Target, the CRISPR type III-B/RAMP module-associated protein Cmr5 from Cyanophyceae: MLKLDTRYFSQFAYTGLEEVKKTVDEENYKKATSIVQGLPSYISTWGLHRLCGDGIKYAQTKSENTKYKGQVYQEFLKTLQSLSKVDFNDQCPQTLIKMDLTIYTGLNRLAIELAREWSFWAPAILGEAEET

Starting nanobody, numbered, like the target, sequentially along the chain: QVQLQESGGGLVQPGGSLRLSCAASGSISGVNLVGWYRQAPGKQREPVAISKSPDITFYAEPVKGRFTISRDNAQNKVYLQMNSLKPEDTAVYYCWLMFRGRTRGSWGQGTQVTVSS

The two are predicted to dock like this:
Amino acid sequence: MLKLDTRYFSQFAYTGLEEVKKTVDEENYKKATSIVQGLPSYISTWGLHRLCGDGIKYAQTKSENTKYKGQVYQEFLKTLQSLSKVDFNDQCPQTLIKMDLTIYTGLNRLAIELAREWSFWAPAILGEAEET
Amino acid sequence: QVQLQESGGGLVQPGGSLRLSCAASGSISGVNLVGWYRQAPGKQREPVAISKSPDITFYAEPVKGRFTISRDNAQNKVYLQMNSLKPEDTAVYYCWLMFRGRTRGSWGQGTQVTVSS
Repeated sequence: MLKLDTRYFSQFAYTGLEEVKKTVDEENYKKATSIVQGLPSYISTWGLHRLCGDGIKYAQTKSENTKYKGQVYQEFLKTLQSLSKVDFNDQCPQTLIKMDLTIYTGLNRLAIELAREWSFWAPAILGEAEET
Repeated sequence: QVQLQESGGGLVQPGGSLRLSCAASGSISGVNLVGWYRQAPGKQREPVAISKSPDITFYAEPVKGRFTISRDNAQNKVYLQMNSLKPEDTAVYYCWLMFRGRTRGSWGQGTQVTVSS
């Protein structure tokens, strides 16, 4: 893990957000920015296992108004897997729930830092957040 | 609100170079991100170069190695050096700045770049 090299985090954030751009419908780009900007608080409050569960739930919905949330969460978890090289299944929250506590705690801390980096870059890549 | 004005666009032949300049009406020392975007006819505006700092800068694949973004905080300017220009680089180019603590950036008015024989 390259904890002190912000360039490494920025590269993963850029790459992951480009994947969000390819996955999420264009009409939802600015809403996706809003979701990304909520990730640091979400992870800090609920943890990665809840993010994983919500990612699956939203990705399985028939509602196009909420499906993009799952796409964002799942792309974030894939980026985290690549960055951390920690072995977990982003389609199975149990792999996070059963994870060794020391590893899980470190992964959550890393994820919060990644989410802050995603939040920083998202307006430039997906457009500025706009709810109204 | 900081106002941005691009300059340096124009008509240039393939293989040529242009340097775009973006002048800000106030200090840019508080800017967290600088970017250049382009919009070709019938296409969406797309990022060309986005920079947090000289060491943390990203370019769109079609322009990597040919374009360089930079900024001069003392003069409140952002630049895009465009080398080895191609017809597909023809577009209106916009600068964009995001200030620390803001949720919305400032856009320039755009400058036309046309690459044609």

The structures described here are models, and every effect on binding is a computed judgement, drawn from how a structure prediction model rated the interface, not a laboratory measurement.

### Round 1: R104->H

The first substitution was R104->H, in CDR3 of the nanobody. In the starting design, R104 packed against the target's E128, a loop residue, and formed a salt bridge with it. The change is predicted to stabilize the complex, and H104 was carried into the parent sequence. H104 still lay against E128, but the salt bridge was gone. The listed contacts therefore do not explain the gain; they show only that the full charge of arginine was not required here.

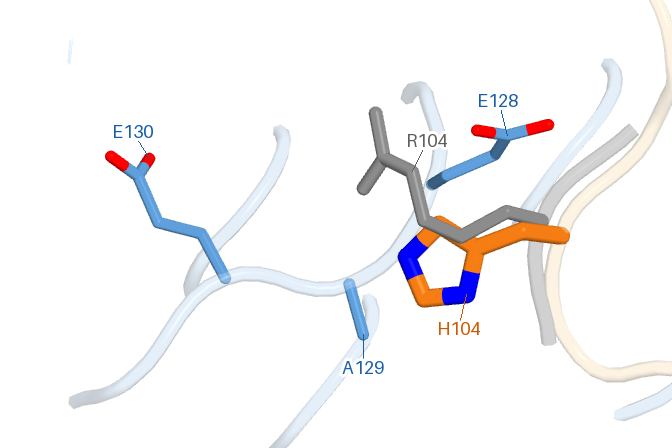
Close-up of R104->H near target residues E128, A129 and E130, with the old side chain in gray, the new one in orange and the target's residues in blue. Throughout, dashed lines are the polar contacts of just the one model drawn; the discussion ignores those that don't recur across predictions.

### Round 2: Y59->R

Y59 sits in CDR2, at the margin of the interface, where it made only slight contact with the target's helical residue Y14. Here it was replaced by arginine, exchanging an aromatic ring for a long, positively charged chain. Y59->R is predicted to destabilize the complex strongly, so the parent sequence kept Y59. The model no longer placed the nanobody reliably on the target, and no new contacts can be read for R59. So slight a contact with Y14 does not account for so large a loss.

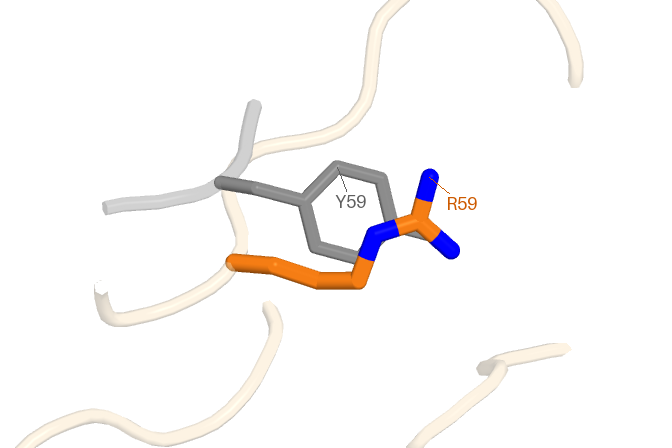
Close-up of Y59->R, with no target residue close enough to be drawn.

### Round 3: N32->V and M98->R

Two substitutions were made together. N32, in CDR1, packed on the target's F120, and M98, in CDR3, packed on the target's P123; both target residues are helical. N32 became valine and M98 became arginine. The pair is predicted to stabilize the complex, and both changes entered the parent sequence. V32 kept the packing on F120. R98 left P123, packed on F120 instead, and its side chain hydrogen-bonded to the F120 backbone. Elsewhere, the nanobody's I50 gained contacts with the target's Y14 and I125, while W96 exchanged P123 for packing on E128. The new hydrogen bond is a plausible contributor, but this round alone cannot divide the credit between the two changes.

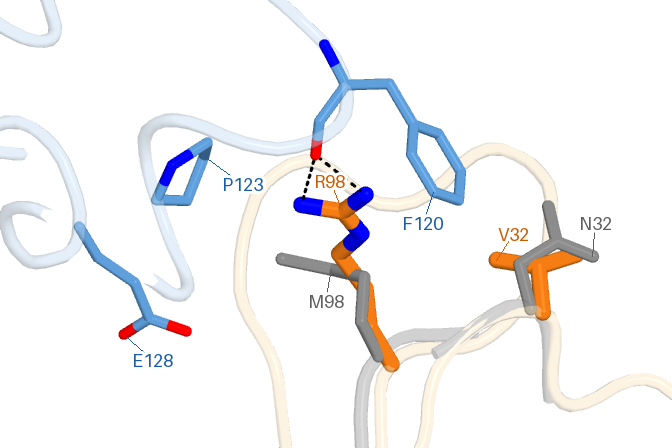
Close-up of N32->V and M98->R near target residues F120, P123 and E128.

### Round 4: L33->W

L33, in CDR1, packed on two aromatic residues of the target, F120 and W121. The substitution L33->W put a much larger aromatic side chain in the same place. It is predicted to destabilize the complex by a wide margin, and L33 was retained. The model gave no dependable placement for the variant, so its contacts cannot be described. A likely reason is size: tryptophan may be too bulky for the space leucine filled.

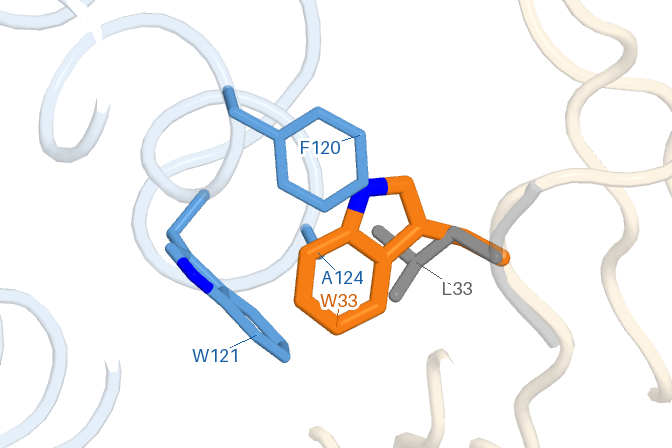
Close-up of L33->W, laid onto the earlier design's pose, near target residues F120, W121 and A124.

### Round 5: D55->G and Y59->W

Both substitutions fell in CDR2. D55 lay at the edge of contact with the target's R7, and Y59 again had only its slight touch on Y14. Glycine replaced the first and tryptophan the second. Together they are predicted to destabilize the complex severely, and neither was kept. Neither G55 nor W59 held a lasting contact with the target. Contacts elsewhere went too: I50 with Y14, W96 with E128, and a hydrogen bond from H104 to the backbone of the target's A129. Losing the negative charge of D55 near the positive R7 may have contributed, but the effects of the two changes cannot be separated.

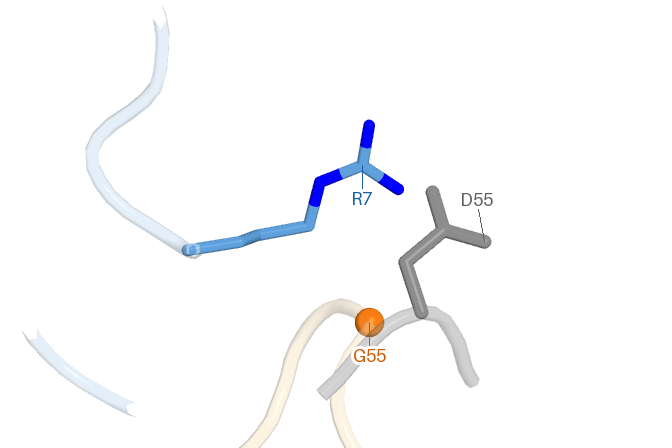
Close-up of D55->G near target residue R7.

### Round 6: I56->Y and G105->S

I56, in CDR2, packed on the target's R7 and W121, while the backbone of G105, in CDR3, hydrogen-bonded to E128 of the target. The round paired I56->Y with G105->S. The double variant is predicted to destabilize the complex to a large degree, and the parent sequence was unchanged. With the interface no longer confidently modelled, neither Y56 nor S105 could be assigned contacts. Both new side chains are larger than the old ones and may have crowded the interface, though which mattered more is unknown.

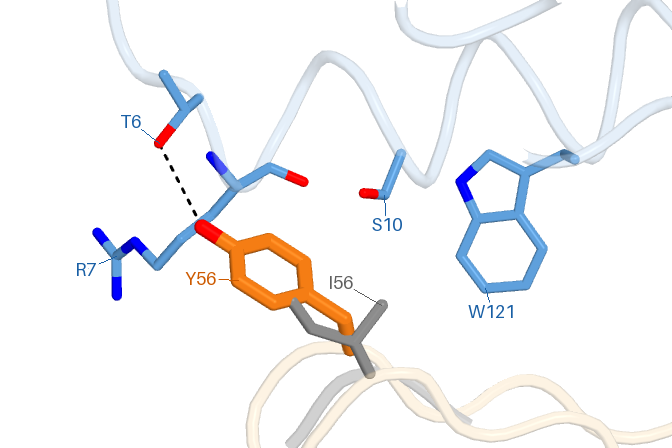
Close-up of I56->Y near target residues T6, R7, S10 and W121.

### Round 7: I56->A and F58->M

I56 was changed again, this time to alanine, alongside F58->M in the same loop. F58 had one of the broadest footprints in the design, packing on S10, Q11, Y14 and W121 of the target, while I56 covered R7 and W121. The combination is predicted to be strongly destabilizing to the complex, and both original residues stayed. No trustworthy arrangement of A56 or M58 emerged. The likely cause is lost hydrophobic and aromatic surface around W121, though the share of each change remains open.

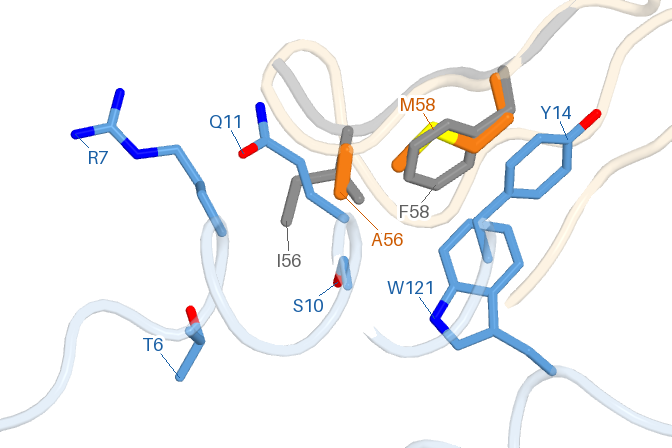
Close-up of I56->A and F58->M near target residues T6, R7, S10, Q11, Y14 and W121.

### Round 8: R98->A

This round tested a residue introduced in round 3. R98 packed on the target's F120 and hydrogen-bonded through its side chain to the F120 backbone; alanine can do neither to the same extent. R98->A, made alone, is predicted to destabilize the complex greatly, and R98 remained. The model could not settle A98 at the interface. Because nothing else changed, the loss can be assigned to this position, and the missing hydrogen bond is a reasonable explanation.

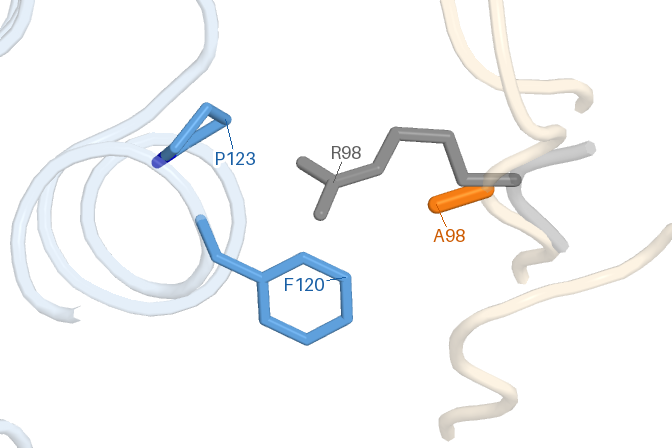
Close-up of R98->A, laid onto the earlier design's pose, near target residues F120 and P123.

### Round 9: K52->D and W96->Q

K52, in CDR2, packed on the target's F120 and W121. W96, in CDR3, packed on A124 and E128 and hydrogen-bonded to E128. The substitutions were K52->D, which reverses a charge, and W96->Q, which replaces a large aromatic ring with a smaller polar chain. The pair is predicted to destabilize the complex heavily, and neither was adopted. No contacts could be read with confidence for D52 or Q96. Reduced packing on the target's nonpolar surface probably played a part, but the two effects remain entangled.

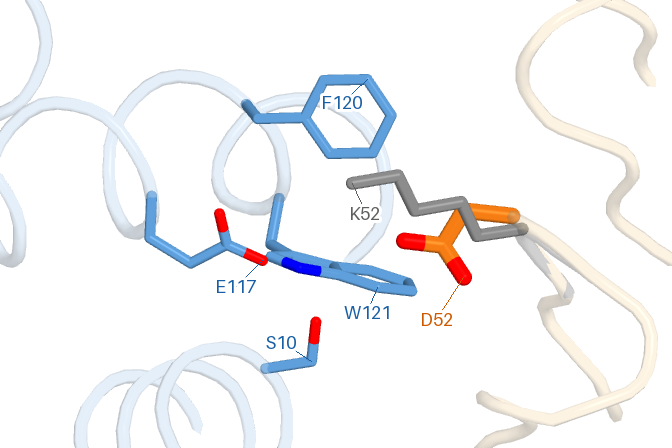
Close-up of K52->D, laid onto the earlier design's pose, near target residues S10, E117, F120 and W121.

### Round 10: L33->V and F58->Y

These were conservative replacements. L33, against F120 and W121 of the target, became the slightly smaller valine; F58, against S10, Q11, Y14 and W121, became tyrosine, which adds one hydroxyl group. Even so, the pair is predicted to destabilize the complex by a large amount, and the parent sequence stood. Neither V33 nor Y58 had a reliable modelled position. The added hydroxyl may be unwelcome in a mostly hydrophobic contact, or valine may fill too little space; the result does not distinguish them.

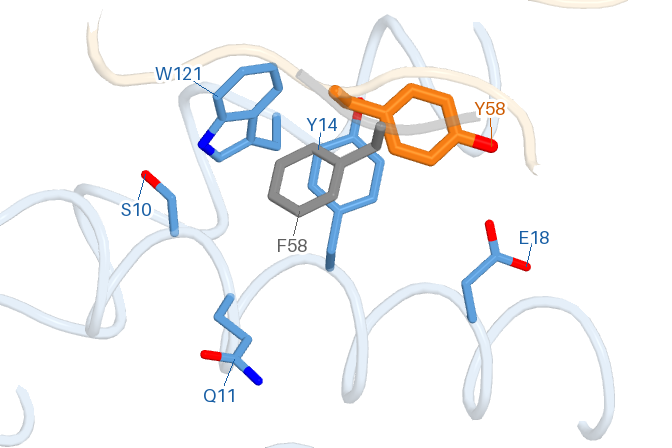
Close-up of F58->Y near target residues S10, Q11, Y14, E18 and W121.

### Round 11: I56->D and F58->K

The same two CDR2 positions as in round 7 now received charged residues: I56, packed on the target's R7 and W121, became aspartate, and F58, packed on S10, Q11, Y14 and W121, became lysine. This is predicted to destabilize the complex profoundly, and I56 and F58 were kept. The model did not commit to a placement for either new side chain. Charged groups are costly to bury against an aromatic residue such as W121, which is the probable reason, even with R7 nearby as a possible partner for D56.

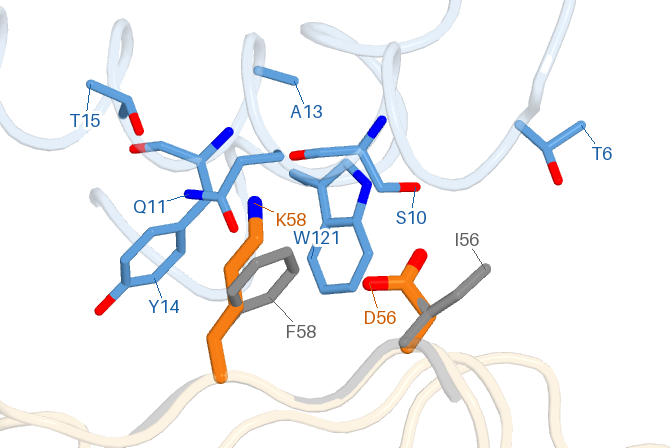
Close-up of I56->D and F58->K, laid onto the earlier design's pose, near target residues T6, S10, Q11, A13, Y14, T15 and W121.

### Round 12: I50->V and D55->E

I50, in CDR2, packed on Y14, W121, A124 and I125 of the target, and D55 lay at the edge of contact with R7. I50->V removed one carbon from the side chain; D55->E lengthened an acidic one. The pair is predicted to leave the stability of the complex essentially unchanged, and it was not carried forward. V50 packed only on W121, E55 kept the marginal touch on R7, and the framework residue Y37 gained packing on A124. That gain may have offset the smaller footprint of V50.

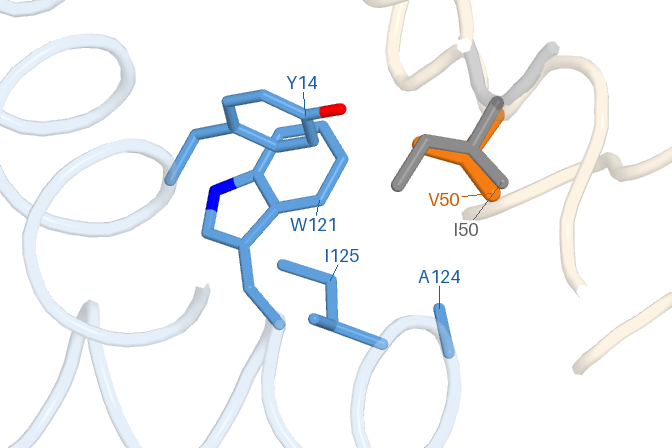
Close-up of I50->V near target residues Y14, W121, A124 and I125.

### Round 13: V32->D

V32, introduced in round 3, packed on the target's F120. Aspartate replaced it, with no other change. V32->D is predicted to destabilize the complex, plainly but less drastically than many earlier substitutions, and valine stayed. D32 still lay against F120, but R98 no longer packed on that residue and W96 lost its packing on E128. A negative charge is a poor match for the nonpolar ring of F120, which probably explains the loss.

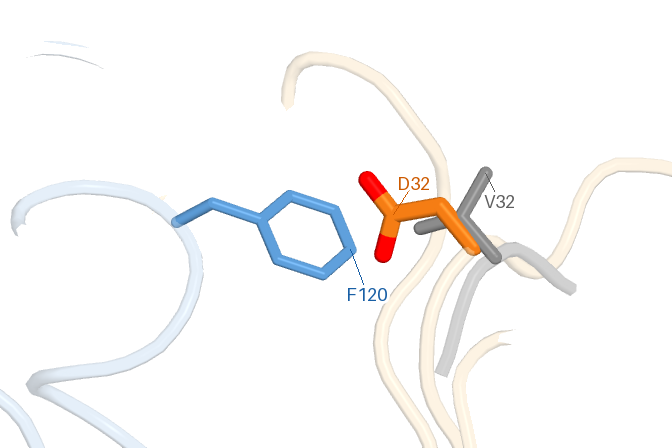
Close-up of V32->D near target residue F120.

### Round 14: S29->F and I50->L

S29, in CDR1, had no lasting contact with the target. I50 packed on the target's Y14, W121, A124 and I125. Phenylalanine replaced the serine and leucine the isoleucine. Together they are predicted to stabilize the complex, and both joined the parent sequence. F29 still made no steady contact, and L50 packed on W121 and A124 only. W96 also lost its packing on E128, and H104 its hydrogen bond to the A129 backbone. The contacts thus do not explain the improvement, nor do they show which substitution supplied it.

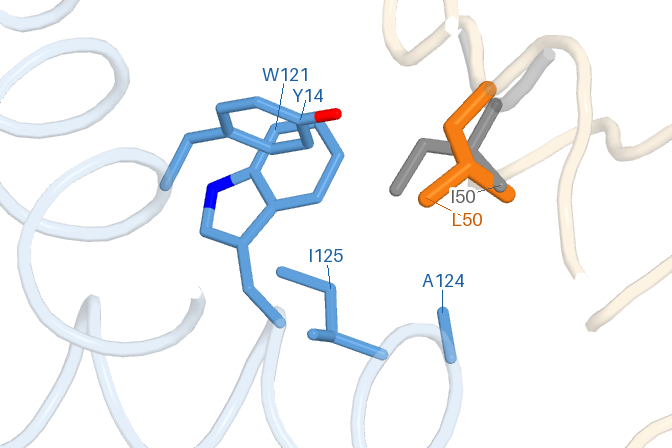
Close-up of I50->L near target residues Y14, W121, A124 and I125.

### Round 15: Y59->K and R98->P

Y59, with its slight touch on the target's Y14, became lysine, and R98, which packed on F120 and hydrogen-bonded to its backbone, became proline. The double variant is predicted to destabilize the complex strongly, and it was set aside. No position could be assigned confidently to K59 or P98. Proline cannot replace the arginine side chain's hydrogen bond, which fits the result of round 8, although Y59->K may have added to the damage.

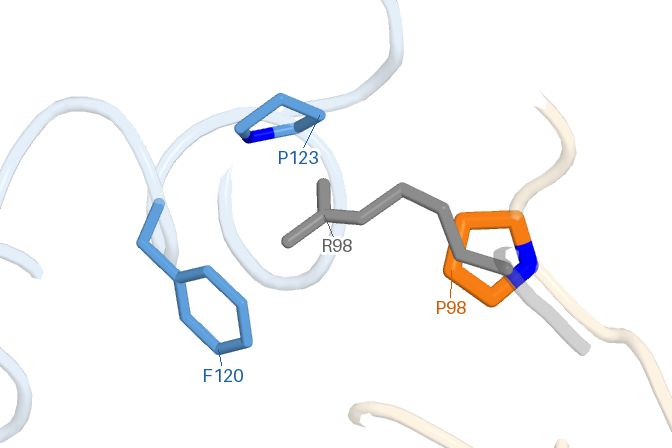
Close-up of R98->P, laid onto the earlier design's pose, near target residues F120 and P123.

### The design that emerged

The best design was the parent sequence left by round 14, carrying S29->F, N32->V, I50->L, M98->R and R104->H. It is predicted to form a far more stable complex than the starting nanobody.

Final nanobody: QVQLQESGGGLVQPGGSLRLSCAASGSIFGVVLVGWYRQAPGKQREPVALSKSPDITFYAEPVKGRFTISRDNAQNKVYLQMNSLKPEDTAVYYCWLRFRGRTHGSWGQGTQVTVSS

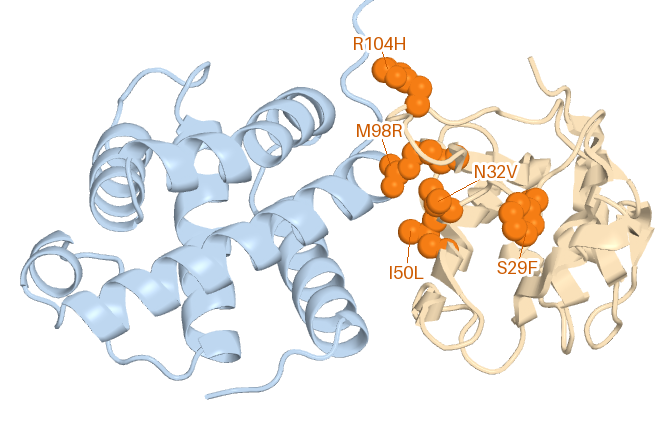
The whole final complex, with the target in pale blue, the nanobody in pale orange and the side chains that differ from the start shown as orange spheres.

### What this target wants from a binder

The predictions favor a binder that covers the helical surface around F120, W121 and A124 of Cmr5 with well-fitted hydrophobic side chains and holds E128 at its edge. Leucine at 33 packs on F120 and W121; tryptophan there was predicted to be strongly harmful on its own, and valine was so in a pair. I56 and F58 extend the contact to R7, S10, Q11 and Y14. Every replacement tried at these two positions fared badly, but always in company, so the case for keeping them is strong without being isolated. Position 50 tolerates small changes among aliphatic residues.

Around F120, the predictions favor valine over aspartate at 32 and arginine at 98, where alanine alone brought a large predicted loss. K52 packs on F120 and W121 and, in the final model, forms a salt bridge with the target's E117, so a positive charge suits that position. Near E128, W96 and the backbone of G105 supply hydrogen bonds, and histidine at 104 is preferred to arginine for reasons the contacts do not reveal. Y59 is best left alone: arginine alone, and tryptophan or lysine in pairs, all coincided with large predicted losses. Above all, the predictions advise against placing charge over the aromatic surface without a partner, and against adding bulk where the fit is already close.